# Exploring side-chain changes in a minibinder against an Actinomycetes protein

The target was an unannotated protein from an Actinomycetes bacterium, possibly a single domain of it. Its binding site combined a largely hydrophobic helix face with neighbouring strands whose backbones were available for hydrogen bonding.

Target sequence: MSWYRVKEDFGDDQLMHRCALAYLSDDLPTGAVIRGVPELRERWNQENAFFSASLDHTIWFHRDIDSSQWHLYEMNCHAYINGRGLAFGYVFSQDGTHVATVAQETLVRLREQ

Starting binder, 87 residues: GVVVRVPLEDGKFKGRLEVDDDGNVFVDLDGKEFQFFNAKGNVMRIYELTEEELERAEEDPELRREVRAIALLFKFFAKRVEVEEVN

Here is the predicted structure of the unmutated complex.
Amino acid sequence: MSWYRVKEDFGDDQLMHRCALAYLSDDLPTGAVIRGVPELRERWNQENAFFSASLDHTIWFHRDIDSSQWHLYEMNCHAYINGRGLAFGYVFSQDGTHVATVAQETLVRLREQ
Amino acid sequence: GVVVRVPLEDGKFKGRLEVDDDGNVFVDLDGKEFQFFNAKGNVMRIYELTEEELERAEEDPELRREVRAIALLFKFFAKRVEVEEVN
Repeated sequence: MSWYRVKEDFGDDQLMHRCALAYLSDDLPTGAVIRGVPELRERWNQENAFFSASLDHTIWFHRDIDSSQWHLYEMNCHAYINGRGLAFGYVFSQDGTHVATVAQETLVRLREQ
Repeated sequence: GVVVRVPLEDGKFKGRLEVDDDGNVFVDLDGKEFQFFNAKGNVMRIYELTEEELERAEEDPELRREVRAIALLFKFFAKRVEVEEVN
């Protein structure tokens, strides 16, 4: 889990705040898959060990957010089959409110030597 | 409808973030629009390249432009992100 914020304040532009959280939530699932799968995790520190990409990403917003404030992101690997990882995640505001839910299918493949 | 624009820059590449009245989010790169999000209601879906498209992006100029458009948007946020790890 990690806390994130965006330094630029989008003010009353809720859509820009949502774009920021969507970006942040799209960047994290690959790491969750790698940490959650033993054969991937043992290669964590190897340079260029992985080819990875987000294949599908959905985020549900449960209330308005301020992306300039710290939010806690929790991402968990649910499955890894045929080079595809499924990650689910939750985003919390500083007061502990569950503000968003994330689901992503991500491609994670070991590069052959 | 109303289009909200934010400039996007990464070295020599220049684009714009655009949003329409329906919550569709586009990256404009050199006058071509690539839809990145659909944000209608409380759900956003990020429009991603298919696995096949990703494999061919180095060789297809249109897919390469789409990858650059996505990269411009990610660079905009990456420059502005702060992180604190929880262990």

At the start, the binder's fifth strand paired with the target's backbone at His57 and Ile59, and its sixth strand ran along target Trp3 and Arg5. Side chains from the binder's strands and second helix covered the target helix around Cys19 and Tyr23.

All structures and binding effects here were computed, not measured, and may be mistaken. Each candidate was made by changing the parent sequence, meaning the best binder found up to that point.

## 1. Positions 44 and 77

Scoring of aspartate in place of Met44 and tryptophan in place of Phe77 put predicted binding far below that of the parent sequence. No reliable complex emerged. Met44 had rested against target Arg18, Cys19 and Phe61, and Phe77 against target Phe10, Cys19, Ala20 and Tyr23. A buried charge or an oversized ring could each have disturbed this patch.

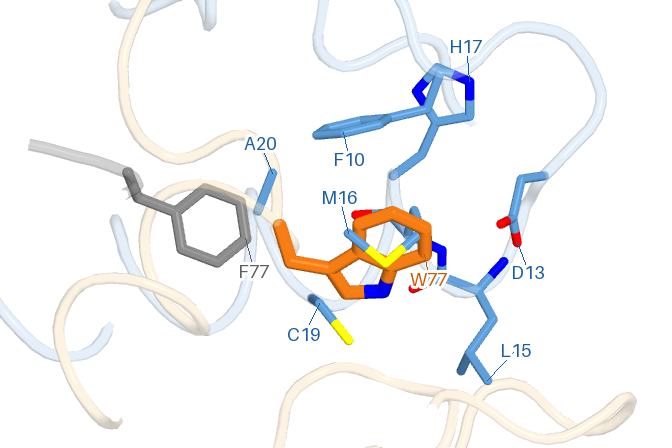
Tryptophan in place of Phe77, overlaid on the parent's pose near target Phe10, Met16 and Cys19, with the old side chain gray, the new one orange and target residues blue. The close-ups each come from a single predicted structure, whose polar contacts are dashed; some don't hold up in repeat predictions, and the text doesn't count them.

## 2. Position 44

With isoleucine in place of Met44 alone, affinity was expected to fall sharply. The binder could not be placed with confidence, so no new contacts explained the loss. Isoleucine kept this fifth-strand position hydrophobic, but it branches near the backbone and may have been harder to accommodate in this particular sequence.

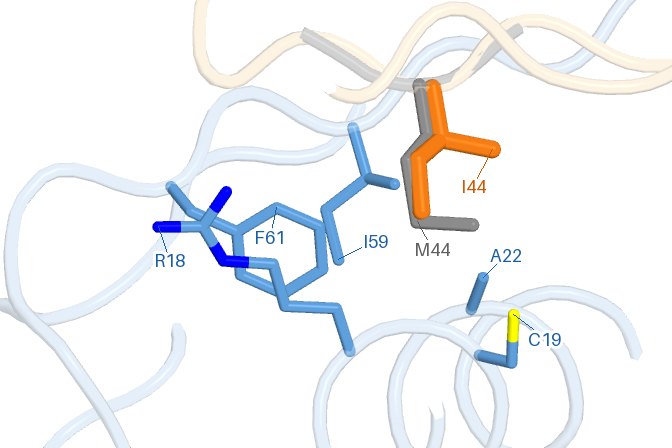
Isoleucine in place of Met44, with target Arg18, Cys19, Ala22, Ile59 and Phe61.

## 3. Position 25

In silico, alanine in place of Val25 greatly lowered affinity. The valine, on the third strand, had touched target Cys19, and without it the binding arrangement became uncertain. Trimming the side chain may have left a gap at the interface or within the binder.

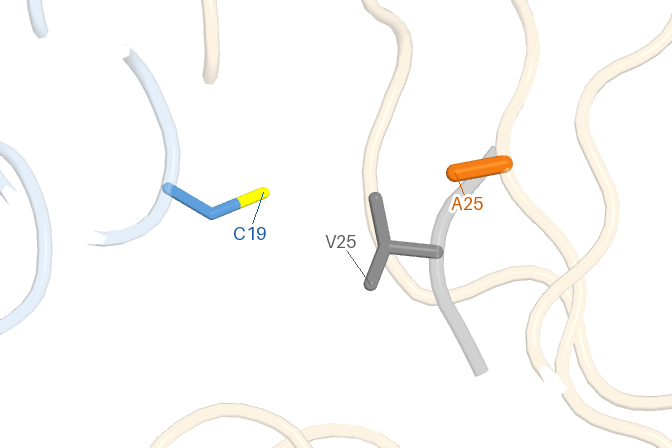
Alanine in place of Val25, beside target Cys19.

## 4. Positions 17, 23 and 85

Methionine in place of Leu17, alanine in place of Gly23 and asparagine in place of Glu85 together ranked far below the parent sequence in predicted binding. Leu17 had lain against target Met16, Gly23 had grazed target Leu15, and Glu85 had hydrogen-bonded to target Ser2. With no dependable model of the complex, the loss could not be traced to any one change.

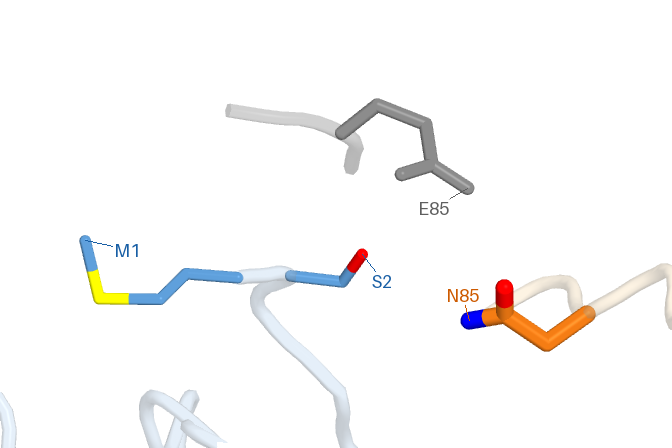
Asparagine in place of Glu85, overlaid on the parent's pose near target Met1 and Ser2.

## 5. Positions 42 and 77

Given glutamine in place of Asn42 and histidine in place of Phe77, affinity was predicted to drop steeply. No convincing bound structure was found. Asn42, in a loop, had hydrogen-bonded to target Arg18 and the backbone of target Phe61. A longer amide may have upset that geometry, or polar histidine may have suited the hydrophobic surroundings of position 77 poorly.

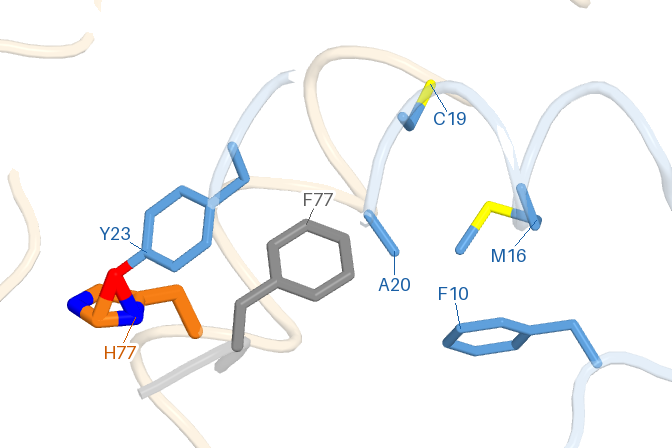
Histidine in place of Phe77, among target Phe10, Met16, Cys19, Ala20 and Tyr23.

## 6. Position 74

In the calculations, alanine in place of Phe74 weakened binding severely. The ring had reached from the second helix to target Tyr23, and its removal left the binder's placement unresolved. A methyl group was probably too small to cover the tyrosine. The starting design remained the parent sequence.

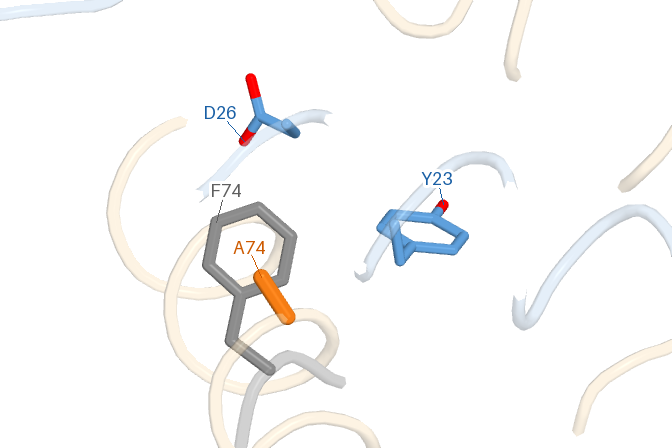
Alanine in place of Phe74, near target Tyr23 and Asp26.

## 7. Position 48

Scoring of histidine in place of Glu48 put predicted binding above that of the parent sequence. The glutamate had held its negative charge close to target Asp26. Histidine hydrogen-bonded to that aspartate while preserving the loop's contacts with target Ser54 and Leu55. Exchanging a repulsion for a hydrogen bond probably explained the gain, and His48 was carried forward.

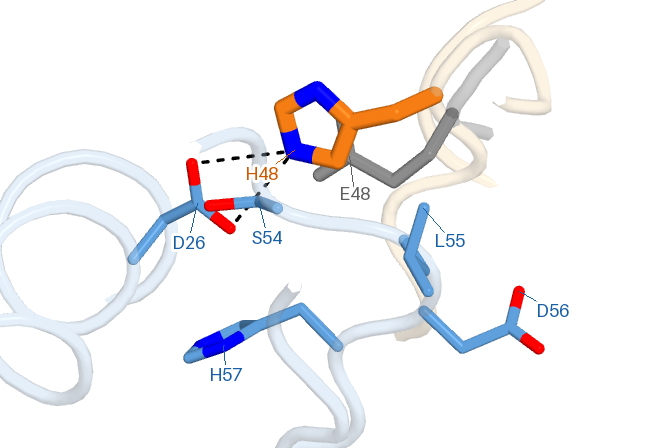
Histidine in place of Glu48, with target Asp26, Ser54 and Leu55.

## 8. Position 44

With isoleucine in place of Met44, now alongside His48, affinity was expected to decrease. Isoleucine retained this parent's contacts with target Ile59 and Phe61 and added target Arg18, Cys19 and Ala22. However, binder Asn42 lost its hydrogen bond to target Arg18, which may have outweighed the broader packing. The candidate was set aside.

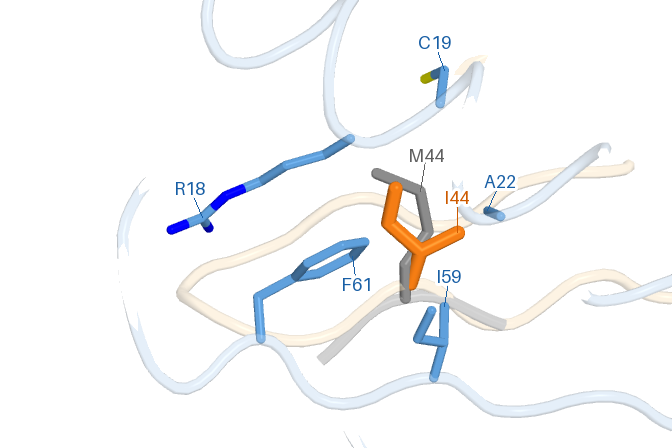
Isoleucine in place of Met44, amid target Arg18, Cys19, Ala22, Ile59 and Phe61.

## 9. Positions 18, 44 and 84

In silico, leucine in place of Glu18, isoleucine in place of Met44 and arginine in place of Glu84 together raised affinity. Position 18 had no lasting target contact in either form. Ile44 packed as in the previous candidate, this time without costing the Asn42 hydrogen bond. Arg84 kept the backbone bond to target Trp3 and the contact with target Trp70, and also leaned against Trp3, while binder Val4 lost touch with target Met16.

Since isoleucine alone had fared worse, one or both of its companions presumably made the difference. All three changes entered the parent sequence.

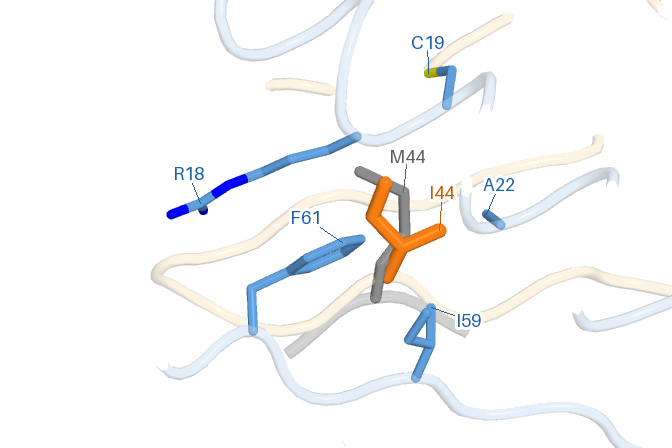
Isoleucine in place of Met44, shown with target Arg18, Cys19, Ala22, Ile59 and Phe61.

## 10. Positions 36 and 67

Valine in place of Phe36 and alanine in place of Val67 ranked above the parent sequence in predicted binding. Neither position, on the fourth strand and second helix respectively, steadily touched the target before or after. Binder Val6 gained contact with target Met16, so the smaller side chains may have let the binder settle differently, though the contacts gave no direct explanation. Both changes were kept.

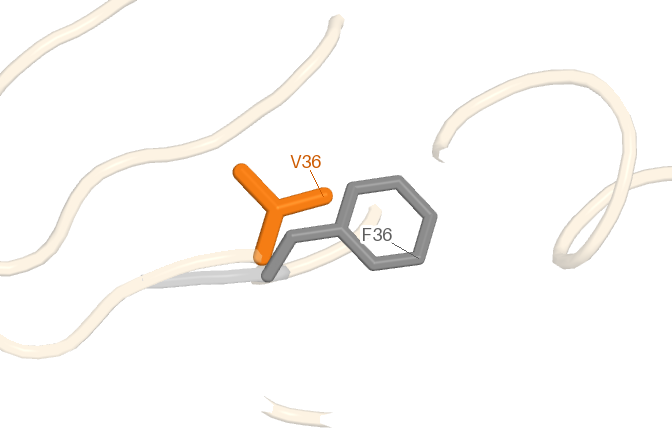
Valine in place of Phe36, with no target residue near enough to be drawn.

## 11. Positions 37 and 82

Given proline in place of Phe37 and aspartate in place of Glu82, affinity was predicted to decrease greatly. Asp82 kept the salt bridge to target Arg5 and added one to target Lys7. Pro37 touched target Tyr23 but gave up the ring's contacts with target Cys19 and Ala22. Among other shifts, binder Arg5 and Val6 parted from target Met16. Proline lacks a backbone amide hydrogen and may have distorted the fourth strand, although it was not tested alone.

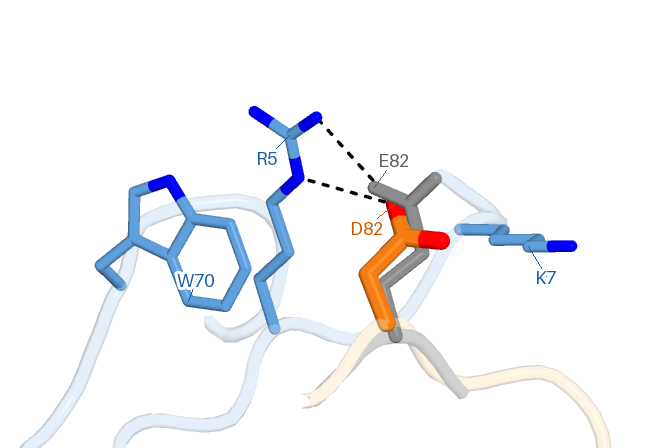
Aspartate in place of Glu82, with target Arg5, Lys7 and Trp70.

## 12. Positions 46, 49 and 51

As modelled, tyrosine in place of Ile46, isoleucine in place of Leu49 and leucine in place of Glu51 lowered affinity. Tyr46 maintained the backbone pairing with target His57 but no longer nestled against target Ala22 and Asp26. Position 49 stayed at the fringe of the interface. Leu51 could not form the glutamate's salt bridges to target Arg84 and Arg109. Either the lost packing or the lost charge pairing could have been responsible.

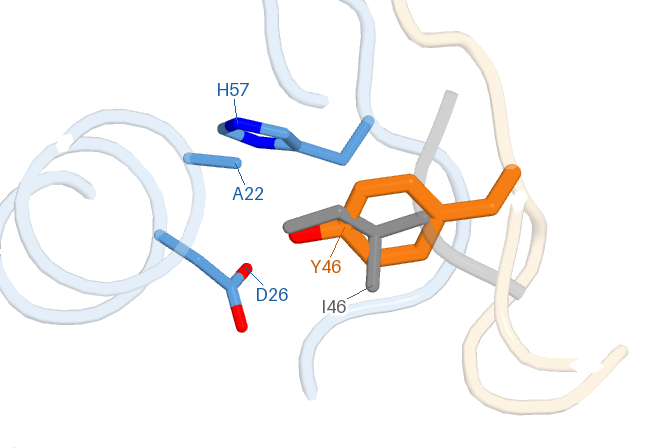
Tyrosine in place of Ile46, near target Ala22, Asp26 and His57.

## 13. Position 74

Scoring of lysine in place of Phe74 put predicted binding below that of the parent sequence. Lysine still lay against target Tyr23 and formed salt bridges with target Asp26 and Asp27. Charged groups must shed water to pair, and these bridges apparently did not make up for the missing ring. Together with the alanine result, this suggested a preference for a large hydrophobic side chain.

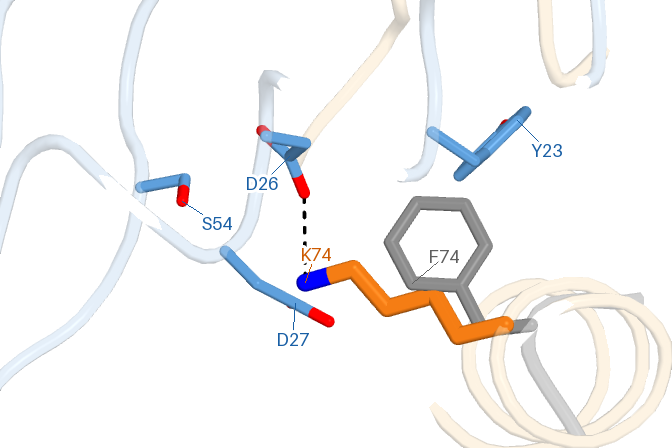
Lysine in place of Phe74, with target Tyr23, Asp26 and Asp27.

## 14. Positions 12, 48 and 84

With arginine in place of Lys12, serine in place of His48 and glutamate in place of Arg84, affinity was expected to decline. Position 12 made no persistent target contact, and position 84 kept the same partners. Ser48 hydrogen-bonded to the backbone of target Ser54 and Leu55 but lacked histidine's bond to target Asp26. That loss was a plausible cause, though it was not isolated.

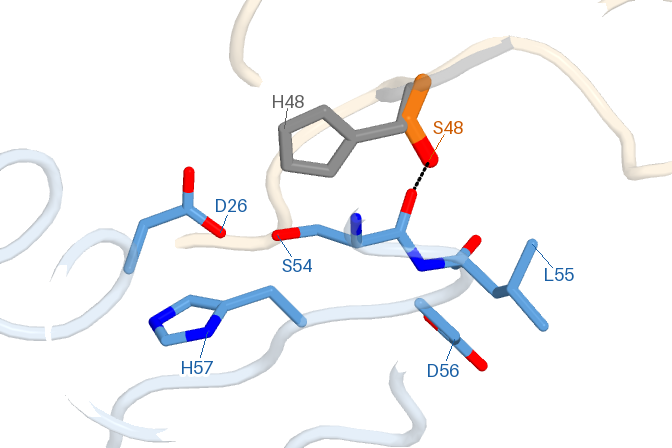
Serine in place of His48, near target Asp26, Ser54 and Leu55.

## 15. Positions 46 and 85

In silico, leucine in place of Ile46 and arginine in place of Glu85 reduced affinity. Leu46 still met target Ala22, Asp26 and His57, and Arg85 still hydrogen-bonded to target Ser2. Elsewhere, binder Val81 and Val86 gained interactions near the target's N terminus, while binder Asn42 lost its bond to target Arg18. That loss echoed candidate 8, but the contacts at the changed positions did not explain the result.

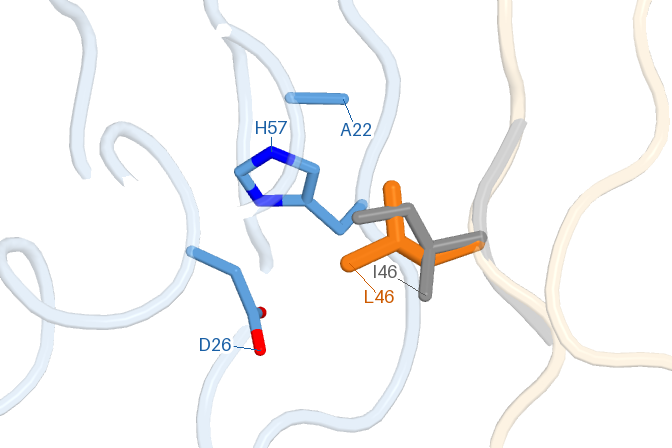
Leucine in place of Ile46, beside target Ala22, Asp26 and His57.

## 16. Positions 5 and 85

Aspartate in place of both Arg5 and Glu85 left the candidate below the parent sequence in predicted binding. Asp85 preserved the hydrogen bond to target Ser2. On the first strand, binder Arg5 had formed a salt bridge with target Asp13 and lain along target Met16, whereas Asp5 did neither. Binder Val6 and Phe76 also lost their hydrophobic contacts. A short, negative side chain was probably a poor match for the target's aspartate.

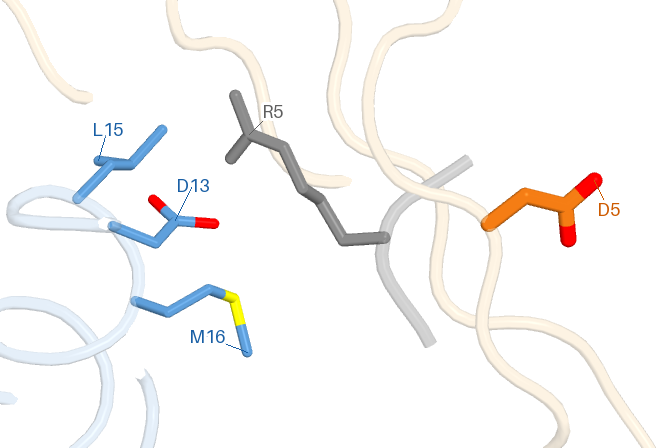
Aspartate in place of binder Arg5, with target Asp13, Leu15 and Met16.

## 17. Positions 80 and 83

Given glutamine in place of Arg80 and threonine in place of Val83, affinity was predicted to fall. Gln80 kept the backbone pairing with target Lys7, but exchanged the salt bridge to target Glu8 for a hydrogen bond to that residue's backbone. Thr83 stayed against target Tyr4 and bonded to the backbone of target Trp3. The new bonds may not have offset the lost charge pair or the added polarity beside the tyrosine.

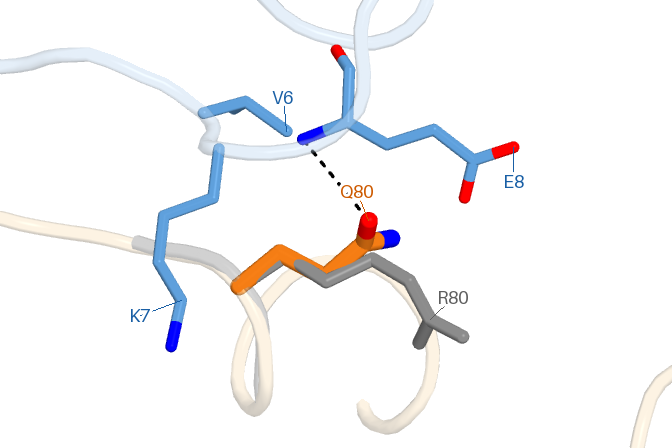
Glutamine in place of Arg80, near target Val6, Lys7 and Glu8.

## 18. Positions 5, 48 and 80

In the calculations, tyrosine in place of Arg5, glutamate in place of His48 and methionine in place of Arg80 lowered affinity drastically. No trustworthy complex was obtained. The replaced residues had paired with target Asp13, Asp26 and Glu8, respectively. Removing two positive charges and restoring a negative one probably spoiled the match to these acidic groups.

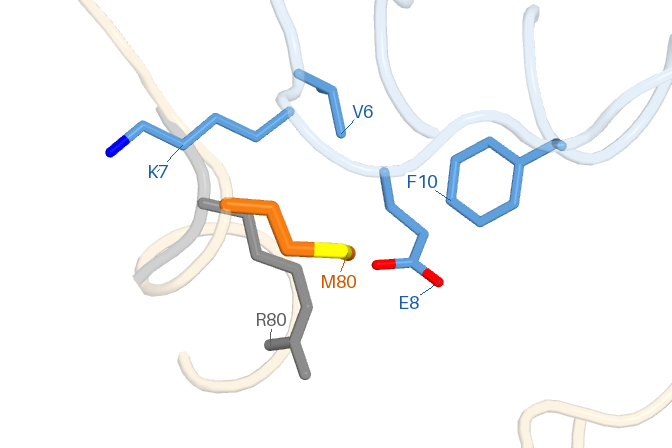
Methionine in place of Arg80, with target Val6, Lys7, Glu8 and Phe10.

## The best design and what the predictions favored

Candidate 10 was the best overall, with a confidently modelled interface and predicted binding far better than at the start. It carried Leu18, Val36, Ile44, His48, Ala67 and Arg84.

Final binder: GVVVRVPLEDGKFKGRLLVDDDGNVFVDLDGKEFQVFNAKGNVIRIYHLTEEELERAEEDPELRREARAIALLFKFFAKRVEVREVN

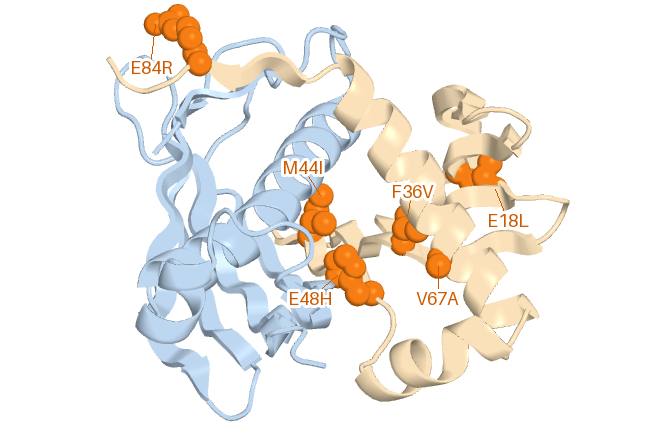
The final complex, with the target pale blue, the binder pale orange and side chains that differ from the start as orange spheres.

The predictions favored a hydrophobic centre over the target helix, with binder Phe37, Phe74 and Phe77 covering target Cys19, Ala22 and Tyr23 between them. Binder Ile44 and Ile46 combined aliphatic packing with backbone pairing, although isoleucine at 44 was favored only alongside other changes. Binder positions 80, 82 and 84 supplied further backbone pairing along the target's N-terminal stretch.

Around that centre, the models preferred complementary polar partners: histidine at 48 for target Asp26, arginines at 5 and 80 for target Asp13 and Glu8, glutamate at 51 for target Arg84 and Arg109, and asparagine at 42 for target Arg18. Of these, only the histidine was supported by a change made alone.

The predictions argued against shrinking binder Val25, giving up the ring of binder Phe74, or placing an acid beside target Asp26. Combined changes also cast doubt on a charge at binder position 44, proline at 37 and replacements at 46 or 77. Extra salt bridges and hydrogen bonds were not enough by themselves, and the favored designs met the target's charges while keeping the hydrophobic centre intact.